Mutating an antibody Fv against a Bacillales DUF3291 protein

The target is a DUF3291 domain-containing protein from Bacillales: MFISVTRLHLSGKRKLPGFSLHTLRSTIQLKKAPGLKFSSFNKEGWTTFWTLTVWENKEMMRNYRNTGHHLEAMKASWKLADELEYIHWESGNIPIWDECKRKLHAEYGRG

The starting Fv has a heavy chain (HC) and a light chain (LC), each numbered sequentially: VH: QITLKESGPTLVKPTQTLTLTCTFSGFSLKNIFVAISWIRQPPGKALEWLASIYSDDYKVYNPSLKSRLTVTKDTSKNQVVLTMTNMDPVDTATYYCARLDYTRIHYWGQGTLVTVSS VL: DIQMTQSPSSLSTSVGDRVTITCRASQDISKLLAWYQQKPGKAPKLLIYDASNLESGVASRFSGSGSGTDFTFTISSLQPEDVATYFCQQMYTSPITFGQGTKLEIK

A model of the two together, with the target as the first chain:
Amino acid sequence: MFISVTRLHLSGKRKLPGFSLHTLRSTIQLKKAPGLKFSSFNKEGWTTFWTLTVWENKEMMRNYRNTGHHLEAMKASWKLADELEYIHWESGNIPIWDECKRKLHAEYGRG
Amino acid sequence: QITLKESGPTLVKPTQTLTLTCTFSGFSLKNIFVAISWIRQPPGKALEWLASIYSDDYKVYNPSLKSRLTVTKDTSKNQVVLTMTNMDPVDTATYYCARLDYTRIHYWGQGTLVTVSS
Amino acid sequence: DIQMTQSPSSLSTSVGDRVTITCRASQDISKLLAWYQQKPGKAPKLLIYDASNLESGVASRFSGSGSGTDFTFTISSLQPEDVATYFCQQMYTSPITFGQGTKLEIK
């Protein structure tokens, strides 16, 4: 399975309405995406948001990533967020959030 | 200044394989939401998207033509190559390479007319 | 596949007239629609992206509107240089699809 984890930090709370709309639209697209095995969302405070998605393969994740509402959201992210981080890996198991966060922070030098 | 240019044969015979090269300059293909796309237009007809290739080697093909198409890139040469097998007279068209930026195609090559005739 | 249907297929009108072209998507594409101008023998030129955003360097007489499935392209006051074929394009999902075009002429 192909694992994708994203961490997004909004540049301020006033960005929440725009972020929430993009997130809603992206989630609708995600629930219909071919190859999606699992998804989970995690919130830290008011401005930090984590997304875990698990896919049959990398190509199905990339098709979701580069189309529709998710593509629109990525195009808008430079106006909404001051941090956007992500990692990917392959695994036979769906990871728990502690593992996802540890792996991403290690990738970005925050052990 | 961003430019793209198509090169390859202008005349092919039925059943032959078409190979076209897109050479681009003024940018490097580094953004995973930016692609080089191949689009064709038969004389007097609508545009038809063929394929796109992104910086991370993600490739997307028009499902109606997928079995006949291959797209590859050589980032060191700023080139993208389209291969289309088993050409037929209905494939006669102007072939464009273009840069797809997220949701829009602002940069187009001048196009090359490929005629398929016995 | 998302089908893009344009109306009308052709249009002949006078300099200074308001021109309206519509594009309908077979399913909701949000605002992920672009409008292009194409003159004979030339590559398409992007005019409008994301349904309503004017591309840099494009004259202000061109505009676009709509969301979901119904989109409108407008030339507020037709100029002689606007003789061309106009078409829409969606990028909501693969395959990327284009409208069949509207041929605009001046009588």
């Amino acid at each position: 399975m192909f694992i994708s984890v994203t961490r997004l930090h909004l540049s301020g709370k006033r960005k929440l309405p725009g972020f929430s709309l993009h997130t809603l639209r992206s989630t609708i697209q995600l629930k219909k995406a071919p190859g999606l095995k699992f998804s989970s969302f995690n919130k830290e405070g008011w401005t930090t948001f984590w997304t875990l998605t698990v896919w049959e393969n990398k190509e199905m994740m990339r098709n979701y990533r580069n189309t529709g509402h998710h593509l629109e959201a990525m195009k808008a992210s430079w106006k909404l967020a001051d941090e956007l981080e992500y990692i990917h890996w392959e695994s036979g198991n769906i990871p728990i959030w502690d593992e996802c966060k540890r792996k991403l922070h290690a990738e970005y030098g925050r052990g | 200044q961003i430019t793209l240019k198509e090169s390859g044969p202008t005349l092919v015979k039925p059943t032959q394989t078409l190979t076209l090269t897109c050479t681009f300059s003024g940018f490097s293909l580094k953004n995973i939401f930016v692609a080089i796309s191949w689009i064709r237009q038969p004389p007097g007809k609508a545009l038809e998207w063929l394929a796109s290739i992104y910086s991370d080697d993600y490739k997307v093909y028009n499902p109606s033509l997928k079995s006949r198409l291959t797209v590859t890139k050589d980032t060191s040469k700023n080139q993208v190559v389209l291969t289309m097998t088993n050409m037929d007279p209905v494939d006669t068209a102007t072939y464009y390479c273009a840069r797809l930026d997220y949701t829009r195609i602002h940069y187009w090559g001048q196009g090359t007319l490929v005629t398929v005739s016995s | 596949d998302i089908q893009m249907t344009q109306s009308p297929s052709s249009l002949s009108t006078s300099v200074g007239d308001r021109v309206t072209i519509t594009c309908r998507a077979s399913q909701d594409i949000s605002k992920l629609l672009a409008w292009y101008q194409q003159k004979p023998g030339k590559a398409p030129k992007l005019l409008i992206y994301d349904a309503s955003n004017l591309e840099s360097g494009v004259a202000s007489r061109f505009s676009g509107s709509g969301s979901g499935t119904d989109f409108t392209f407008t030339i507020s006051s037709l100029q002689p240089e606007d003789v061309a074929t106009y078409f829409c394009q969606q990028m909501y999902t693969s395959p990327i699809t284009f409208g069949q075009g509207t041929k605009l002429e001046i009588k």

All structures and binding effects here come from computation rather than measurement.

If the binder takes on LC K31→S, its engagement with the target will likely be impaired. This CDR-L1 lysine has no consistent target contact, and the mutant cannot be placed reliably, so contacts do not explain the loss. The starting design remains the parent sequence.

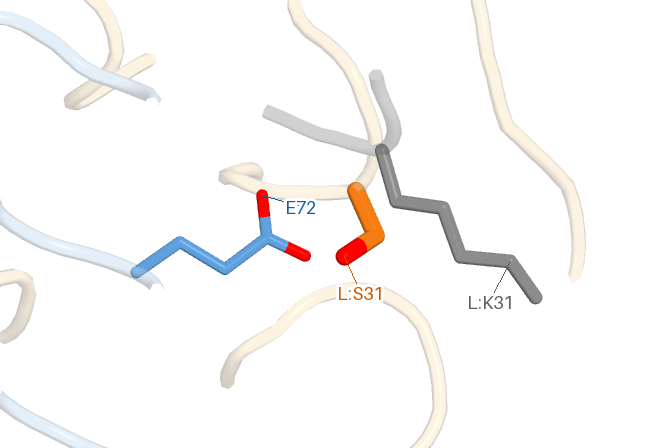
LC K31→S is shown near target E72, with the old side chain gray, the new one orange and the target blue. Throughout, dashed lines are the polar contacts of just the one model drawn; the text counts only contacts that most of the models share.

If HC F33→M, Y54→I and D57→W are made together, the binder is expected to bind worse. HC F33 in CDR-H1 rests against target R65, N66, L71 and M74. In CDR-H2, HC Y54 meets target N66 and HC D57 grazes target R62. The mutant has no dependable pose. Losing aromatic packing may matter, but the mutations' effects cannot be separated.

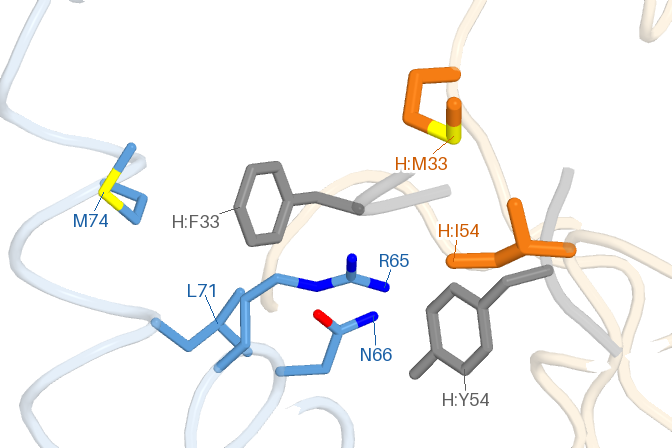
HC F33→M and Y54→I are overlaid on the parent pose beside target R65, N66, L71 and M74.

The combination of HC T103→G, LC K31→S and LC M91→G is predicted to help binding greatly. HC T103 in CDR-H3 and LC M91 in CDR-L3 both lie against target L71 in the parent, and the threonine hydrogen-bonds to target K75. In the mutant the Fv shifts, giving up contacts with target N63, N66 and G68. Both glycines now skim target I96, and LC S31 skims target F38.

Trimming side chains may make room for this placement, though no single mutation can be credited. LC K31→S, unfavorable alone, is carried forward with the others into the new parent sequence.

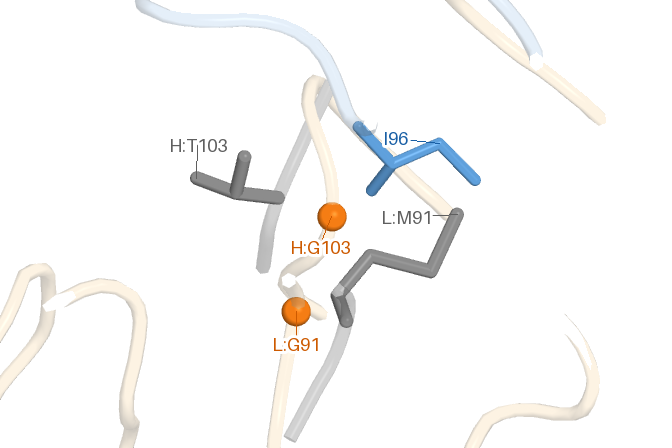
HC T103→G and LC M91→G are shown near target I96, with the old binder overlaid on the new pose.

The LC T93→N mutant's engagement with the target likely intensifies. In CDR-L3, the threonine hydrogen-bonds to target D98. Asparagine bonds to that residue's backbone and lies against target W97, while neighboring LC S94 gains contact with target D98. The longer side chain seems to seat the loop better against this helix, and the mutation is kept.

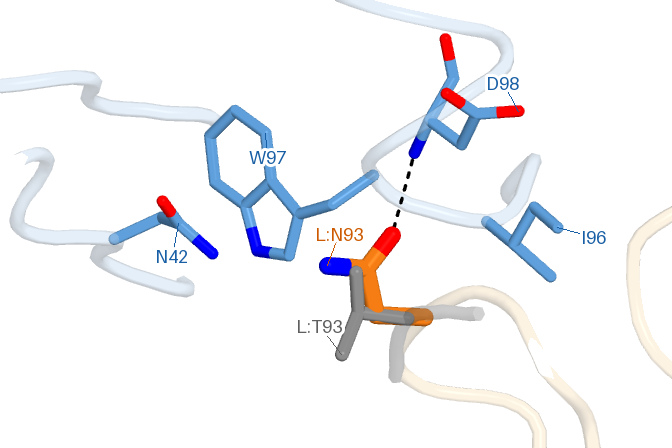
LC T93→N is shown with target N42, I96, W97 and D98.

According to the structural model, LC G91→T increases binding to the target. Like glycine, threonine only brushes target I96, so local contacts explain little. Elsewhere, HC Y58 gains a hydrogen bond to target D98. Threonine may stiffen CDR-L3 and subtly adjust how the Fv sits. This mutant becomes the parent sequence.

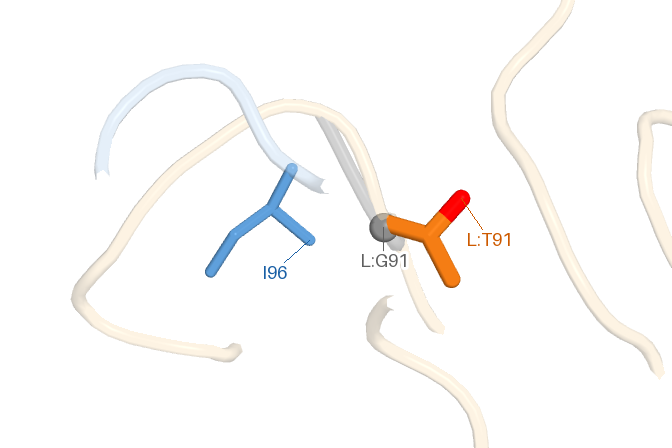
LC G91→T is shown beside target I96.

HC F33→Y, Y102→F and R104→T, compared with the parent sequence, are predicted to reduce affinity sharply. In the parent, HC F33 nestles against target W89, P95, E99 and K103. In CDR-H3, HC Y102 covers target N93, I94 and P95, and HC R104 hydrogen-bonds to target N93. The mutant docks differently, with both new rings against target L71, M74 and W78 and the threonine grazing target K75. This resembles the starting site, and the mutations are dropped.

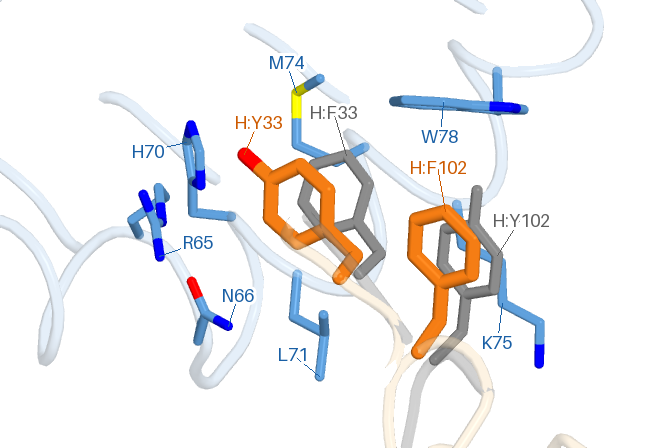
HC F33→Y and Y102→F are shown near target R65, L71, M74 and W78, with the old binder overlaid on the new pose.

If the binder takes on LC Y92→N, its engagement will likely be severely impaired. This CDR-L3 tyrosine hydrogen-bonds to target N42 and the backbone of target F41, and leans on target W97. Asparagine keeps only the backbone-to-backbone bond with W97, probably because it is too short to span the same surface. Around target D98, HC Y58 loses its hydrogen bond and LC S94 trades packing for a hydrogen bond.

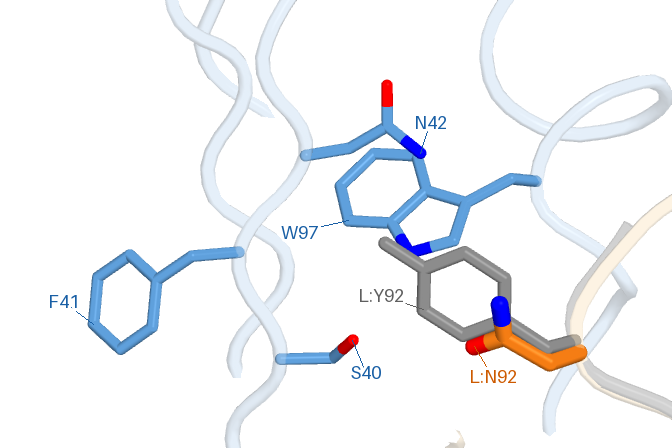
LC Y92→N is shown with target S40, F41, N42 and W97.

If HC F33→Y is made alone, the binder is expected to bind far worse. The pose changes, and the ring leaves the patch around target W89 and P95 for target R65, L71 and M74. Tyrosine adds only a hydroxyl, which suggests that the patch lacks room or a bonding partner for it. This mutation could by itself account for the loss in the earlier triple mutant containing it.

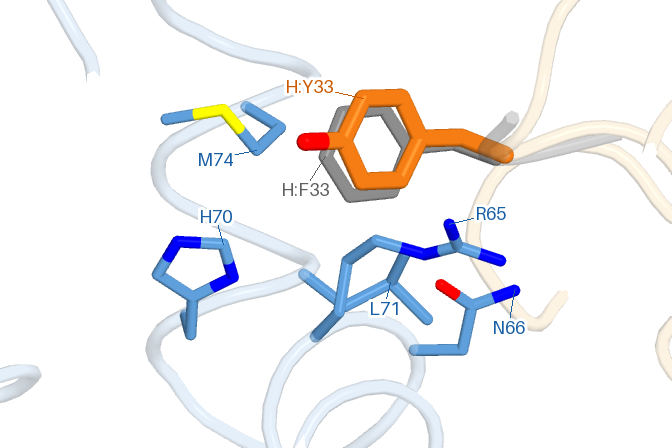
HC F33→Y is shown near target R65, L71 and M74, with the old binder overlaid on the new pose.

The HC I32→E change is computed to be roughly neutral for binding. This CDR-H1 isoleucine touches target K103 and makes a backbone hydrogen bond to target R102. Glutamate replaces these with a salt bridge to K103, apparently an even trade. The parent sequence keeps isoleucine.

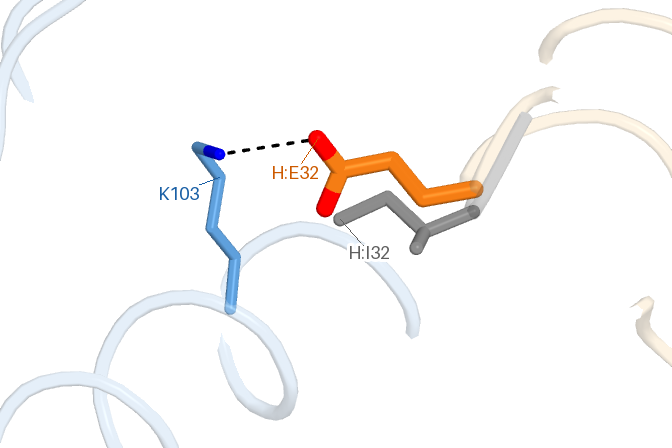
HC I32→E is shown beside target K103.

With HC F33→H, HC Y54→R and LC S94→W, engagement likely fades badly. The mutations remove the phenyl ring beside target W89, a tyrosine that hydrogen-bonds to target E99 and flanks target R102, and a small serine against target D98. No reliable pose emerges. Arginine might repel R102, histidine might be too polar, or tryptophan too bulky, but none is tested alone.

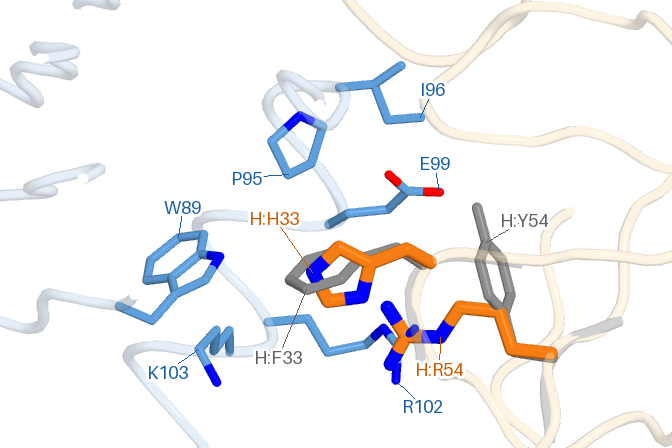
HC F33→H and Y54→R are overlaid on the parent pose near target W89, P95, E99, R102 and K103.

According to the structural model, HC Y102→L greatly decreases binding. The tyrosine lies along the target loop of N93, I94 and P95, whereas the leucine mutant finds no convincing placement. Hydrophobicity alone appears insufficient here, perhaps because a branched side chain cannot reproduce the broad, flat face of a ring.

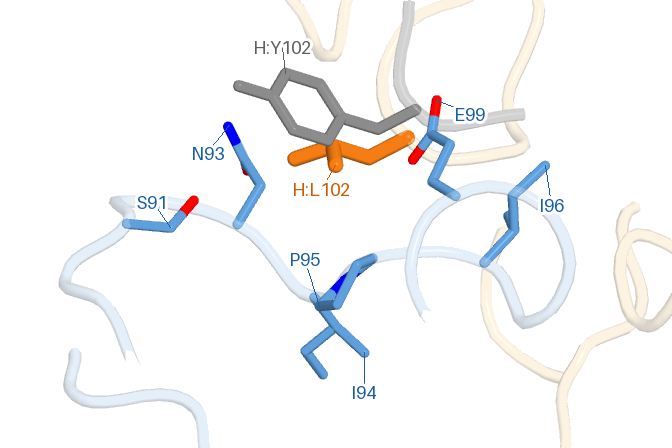
HC Y102→L is shown with the target segment around N93, I94 and P95.

LC L32→D, compared with the parent sequence, is predicted to reduce affinity. This CDR-L1 leucine fits against target F38 and I94, while aspartate makes only glancing contact with them and target S40. A short, charged group probably packs less well and is costly to strip of water beside these nonpolar residues.

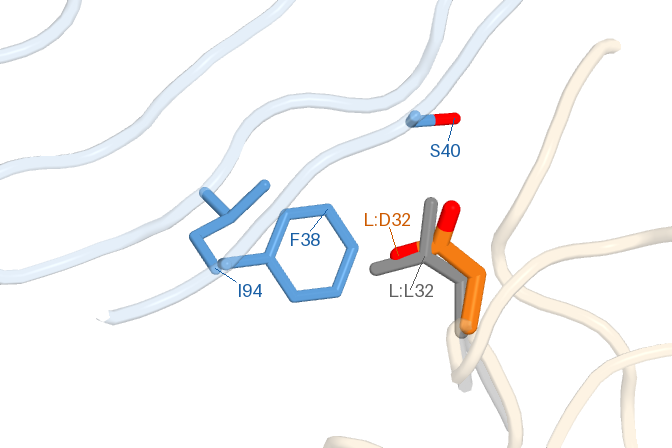
LC L32→D is shown with target F38, S40 and I94.

If the binder takes on HC D56→N, its engagement will likely be much impaired. This CDR-H2 aspartate forms a salt bridge with target R102, and the mutant's pose is uncertain. Because asparagine is nearly the same size and shape, the comparison points to the negative charge as the important feature.

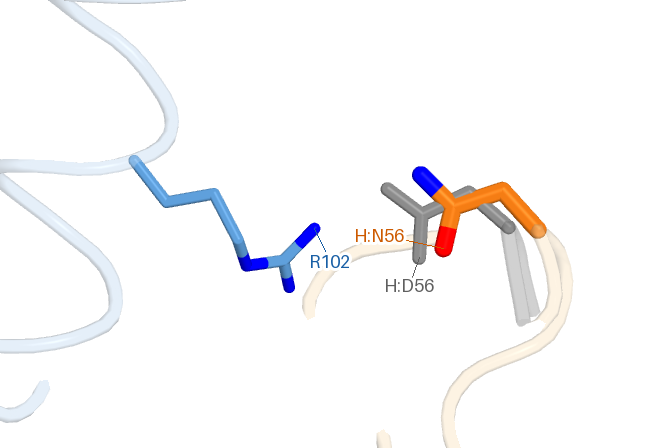
HC D56→N is overlaid on the parent pose beside target R102.

If HC Y58→T, HC R104→Y and LC S31→M are made, the binder is expected to bind far worse. In CDR-H2, HC Y58 hydrogen-bonds to target D98 and rests on target R102. HC R104 bonds to target N93, and LC S31 only grazes target F38. The HC contacts look like the larger sacrifice, but without a trustworthy mutant pose the cause stays open.

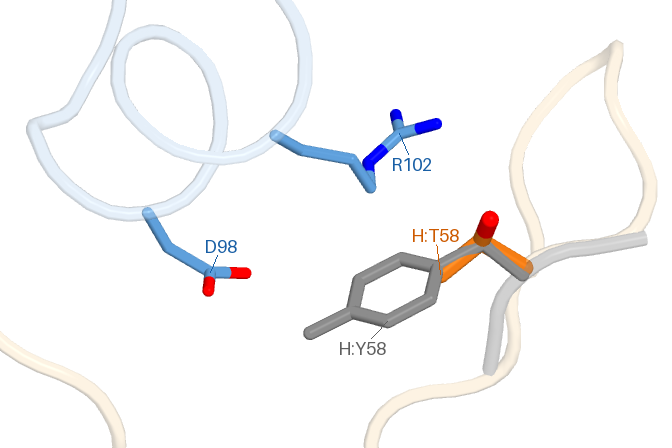
HC Y58→T is overlaid on the parent pose near target D98 and R102.

The LC N93→D change is predicted to be about neutral for binding. Aspartate retains both the contact with target W97 and the hydrogen bond to the backbone of target D98. In contrast to HC 56, shape seems to matter more than charge at this position. The parent sequence keeps asparagine.

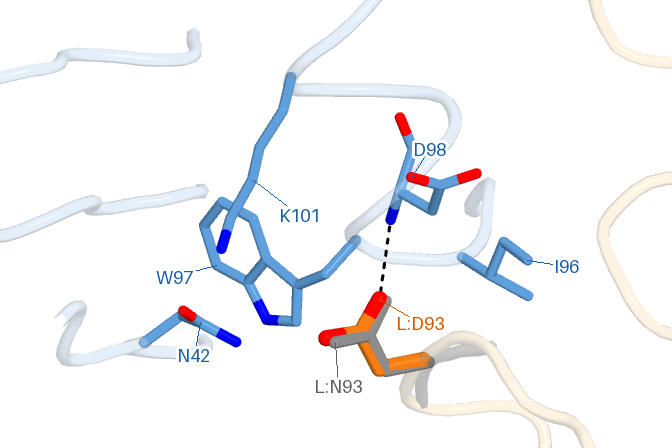
LC N93→D is shown with target N42, I96, W97, D98 and K101.

With HC Y58→S, LC S30→R and LC S94→Y, engagement likely fades steeply. The mutant loses the tyrosine spanning target D98 and R102 and enlarges two closely fitted serines. LC S30 in CDR-L1 sits against target F38 and hydrogen-bonds to target S40, while LC S94 adjoins target D98. Lost contacts and crowding are both plausible causes, as the mutant cannot be positioned with confidence.

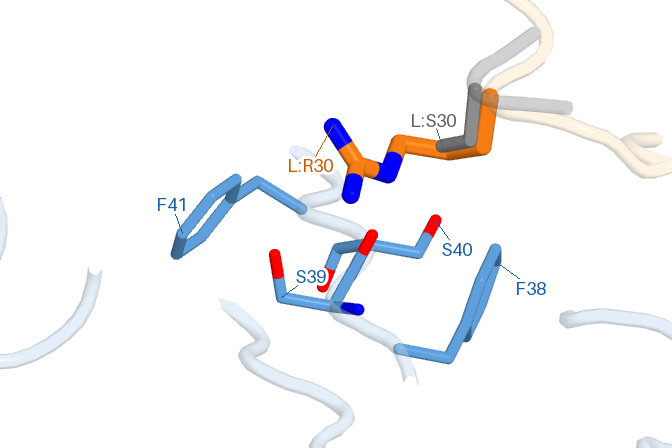
LC S30→R is overlaid on the parent pose near target F38, S39, S40 and F41.

According to the structural model, HC Y102→F, LC N93→T and LC S94→A together greatly decrease binding. The Fv relocates, and the HC ring leaves target N93, I94 and P95 for target L71, M74, K75 and W78. LC 93 exchanges target W97 and D98 for target T67, and LC 94 loses its hold on D98. The set undoes the favorable LC T93→N mutation, so the missing tyrosine hydroxyl cannot be singled out.

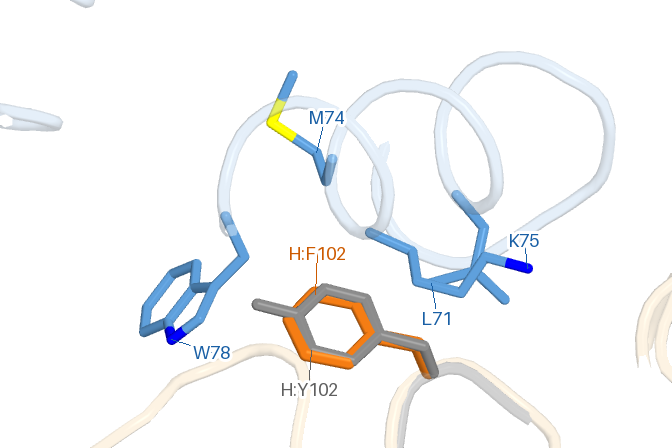
HC Y102→F is shown near target L71, M74, K75 and W78, with the old binder overlaid on the new pose.

The best design overall carries HC T103→G and LC K31→S, M91→T and T93→N. It has a confidently modelled interface and is predicted to bind far better than the start: VH: QITLKESGPTLVKPTQTLTLTCTFSGFSLKNIFVAISWIRQPPGKALEWLASIYSDDYKVYNPSLKSRLTVTKDTSKNQVVLTMTNMDPVDTATYYCARLDYGRIHYWGQGTLVTVSS VL: DIQMTQSPSSLSTSVGDRVTITCRASQDISSLLAWYQQKPGKAPKLLIYDASNLESGVASRFSGSGSGTDFTFTISSLQPEDVATYFCQQTYNSPITFGQGTKLEIK

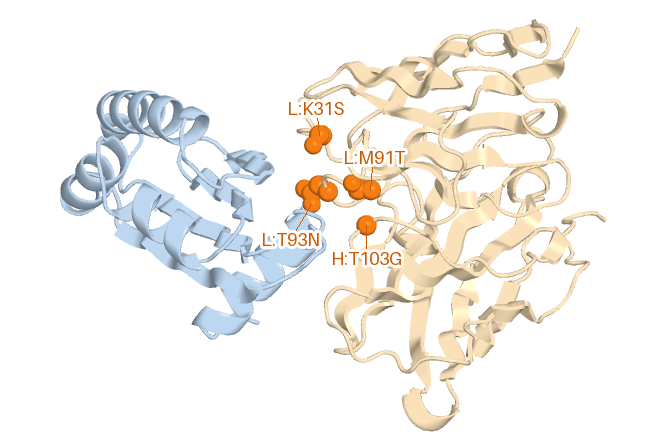
The final complex is shown with the target pale blue, the binder pale orange and the side chains that differ from the start as orange spheres.

The predictions favor a binder that covers the target's F38–N42 strand, N93–I96 loop and W97–K103 helix, rather than the surface around target L71. Aromatic side chains carry much of this interface: phenylalanine at HC 33 against target W89 and P95, tyrosine at HC 102 along the loop, and tyrosine at LC 92 between the strand and target W97. The models also favor a negative charge at HC 56 for target R102, a nonpolar side chain at LC 32 for target F38 and I94, and asparagine or aspartate at LC 93. Threonine is preferred to glycine at LC 91, while HC 32 accepts isoleucine or glutamate.

Evidence from combined mutations, which is less specific, supports keeping HC Y54, Y58 and R104 as hydrogen-bond partners and keeping HC 103, LC 30 and LC 94 small. The predictions argue against adding a hydroxyl at HC 33, removing the ring at HC 102 or LC 92, neutralizing HC 56, or placing an acidic side chain at LC 32.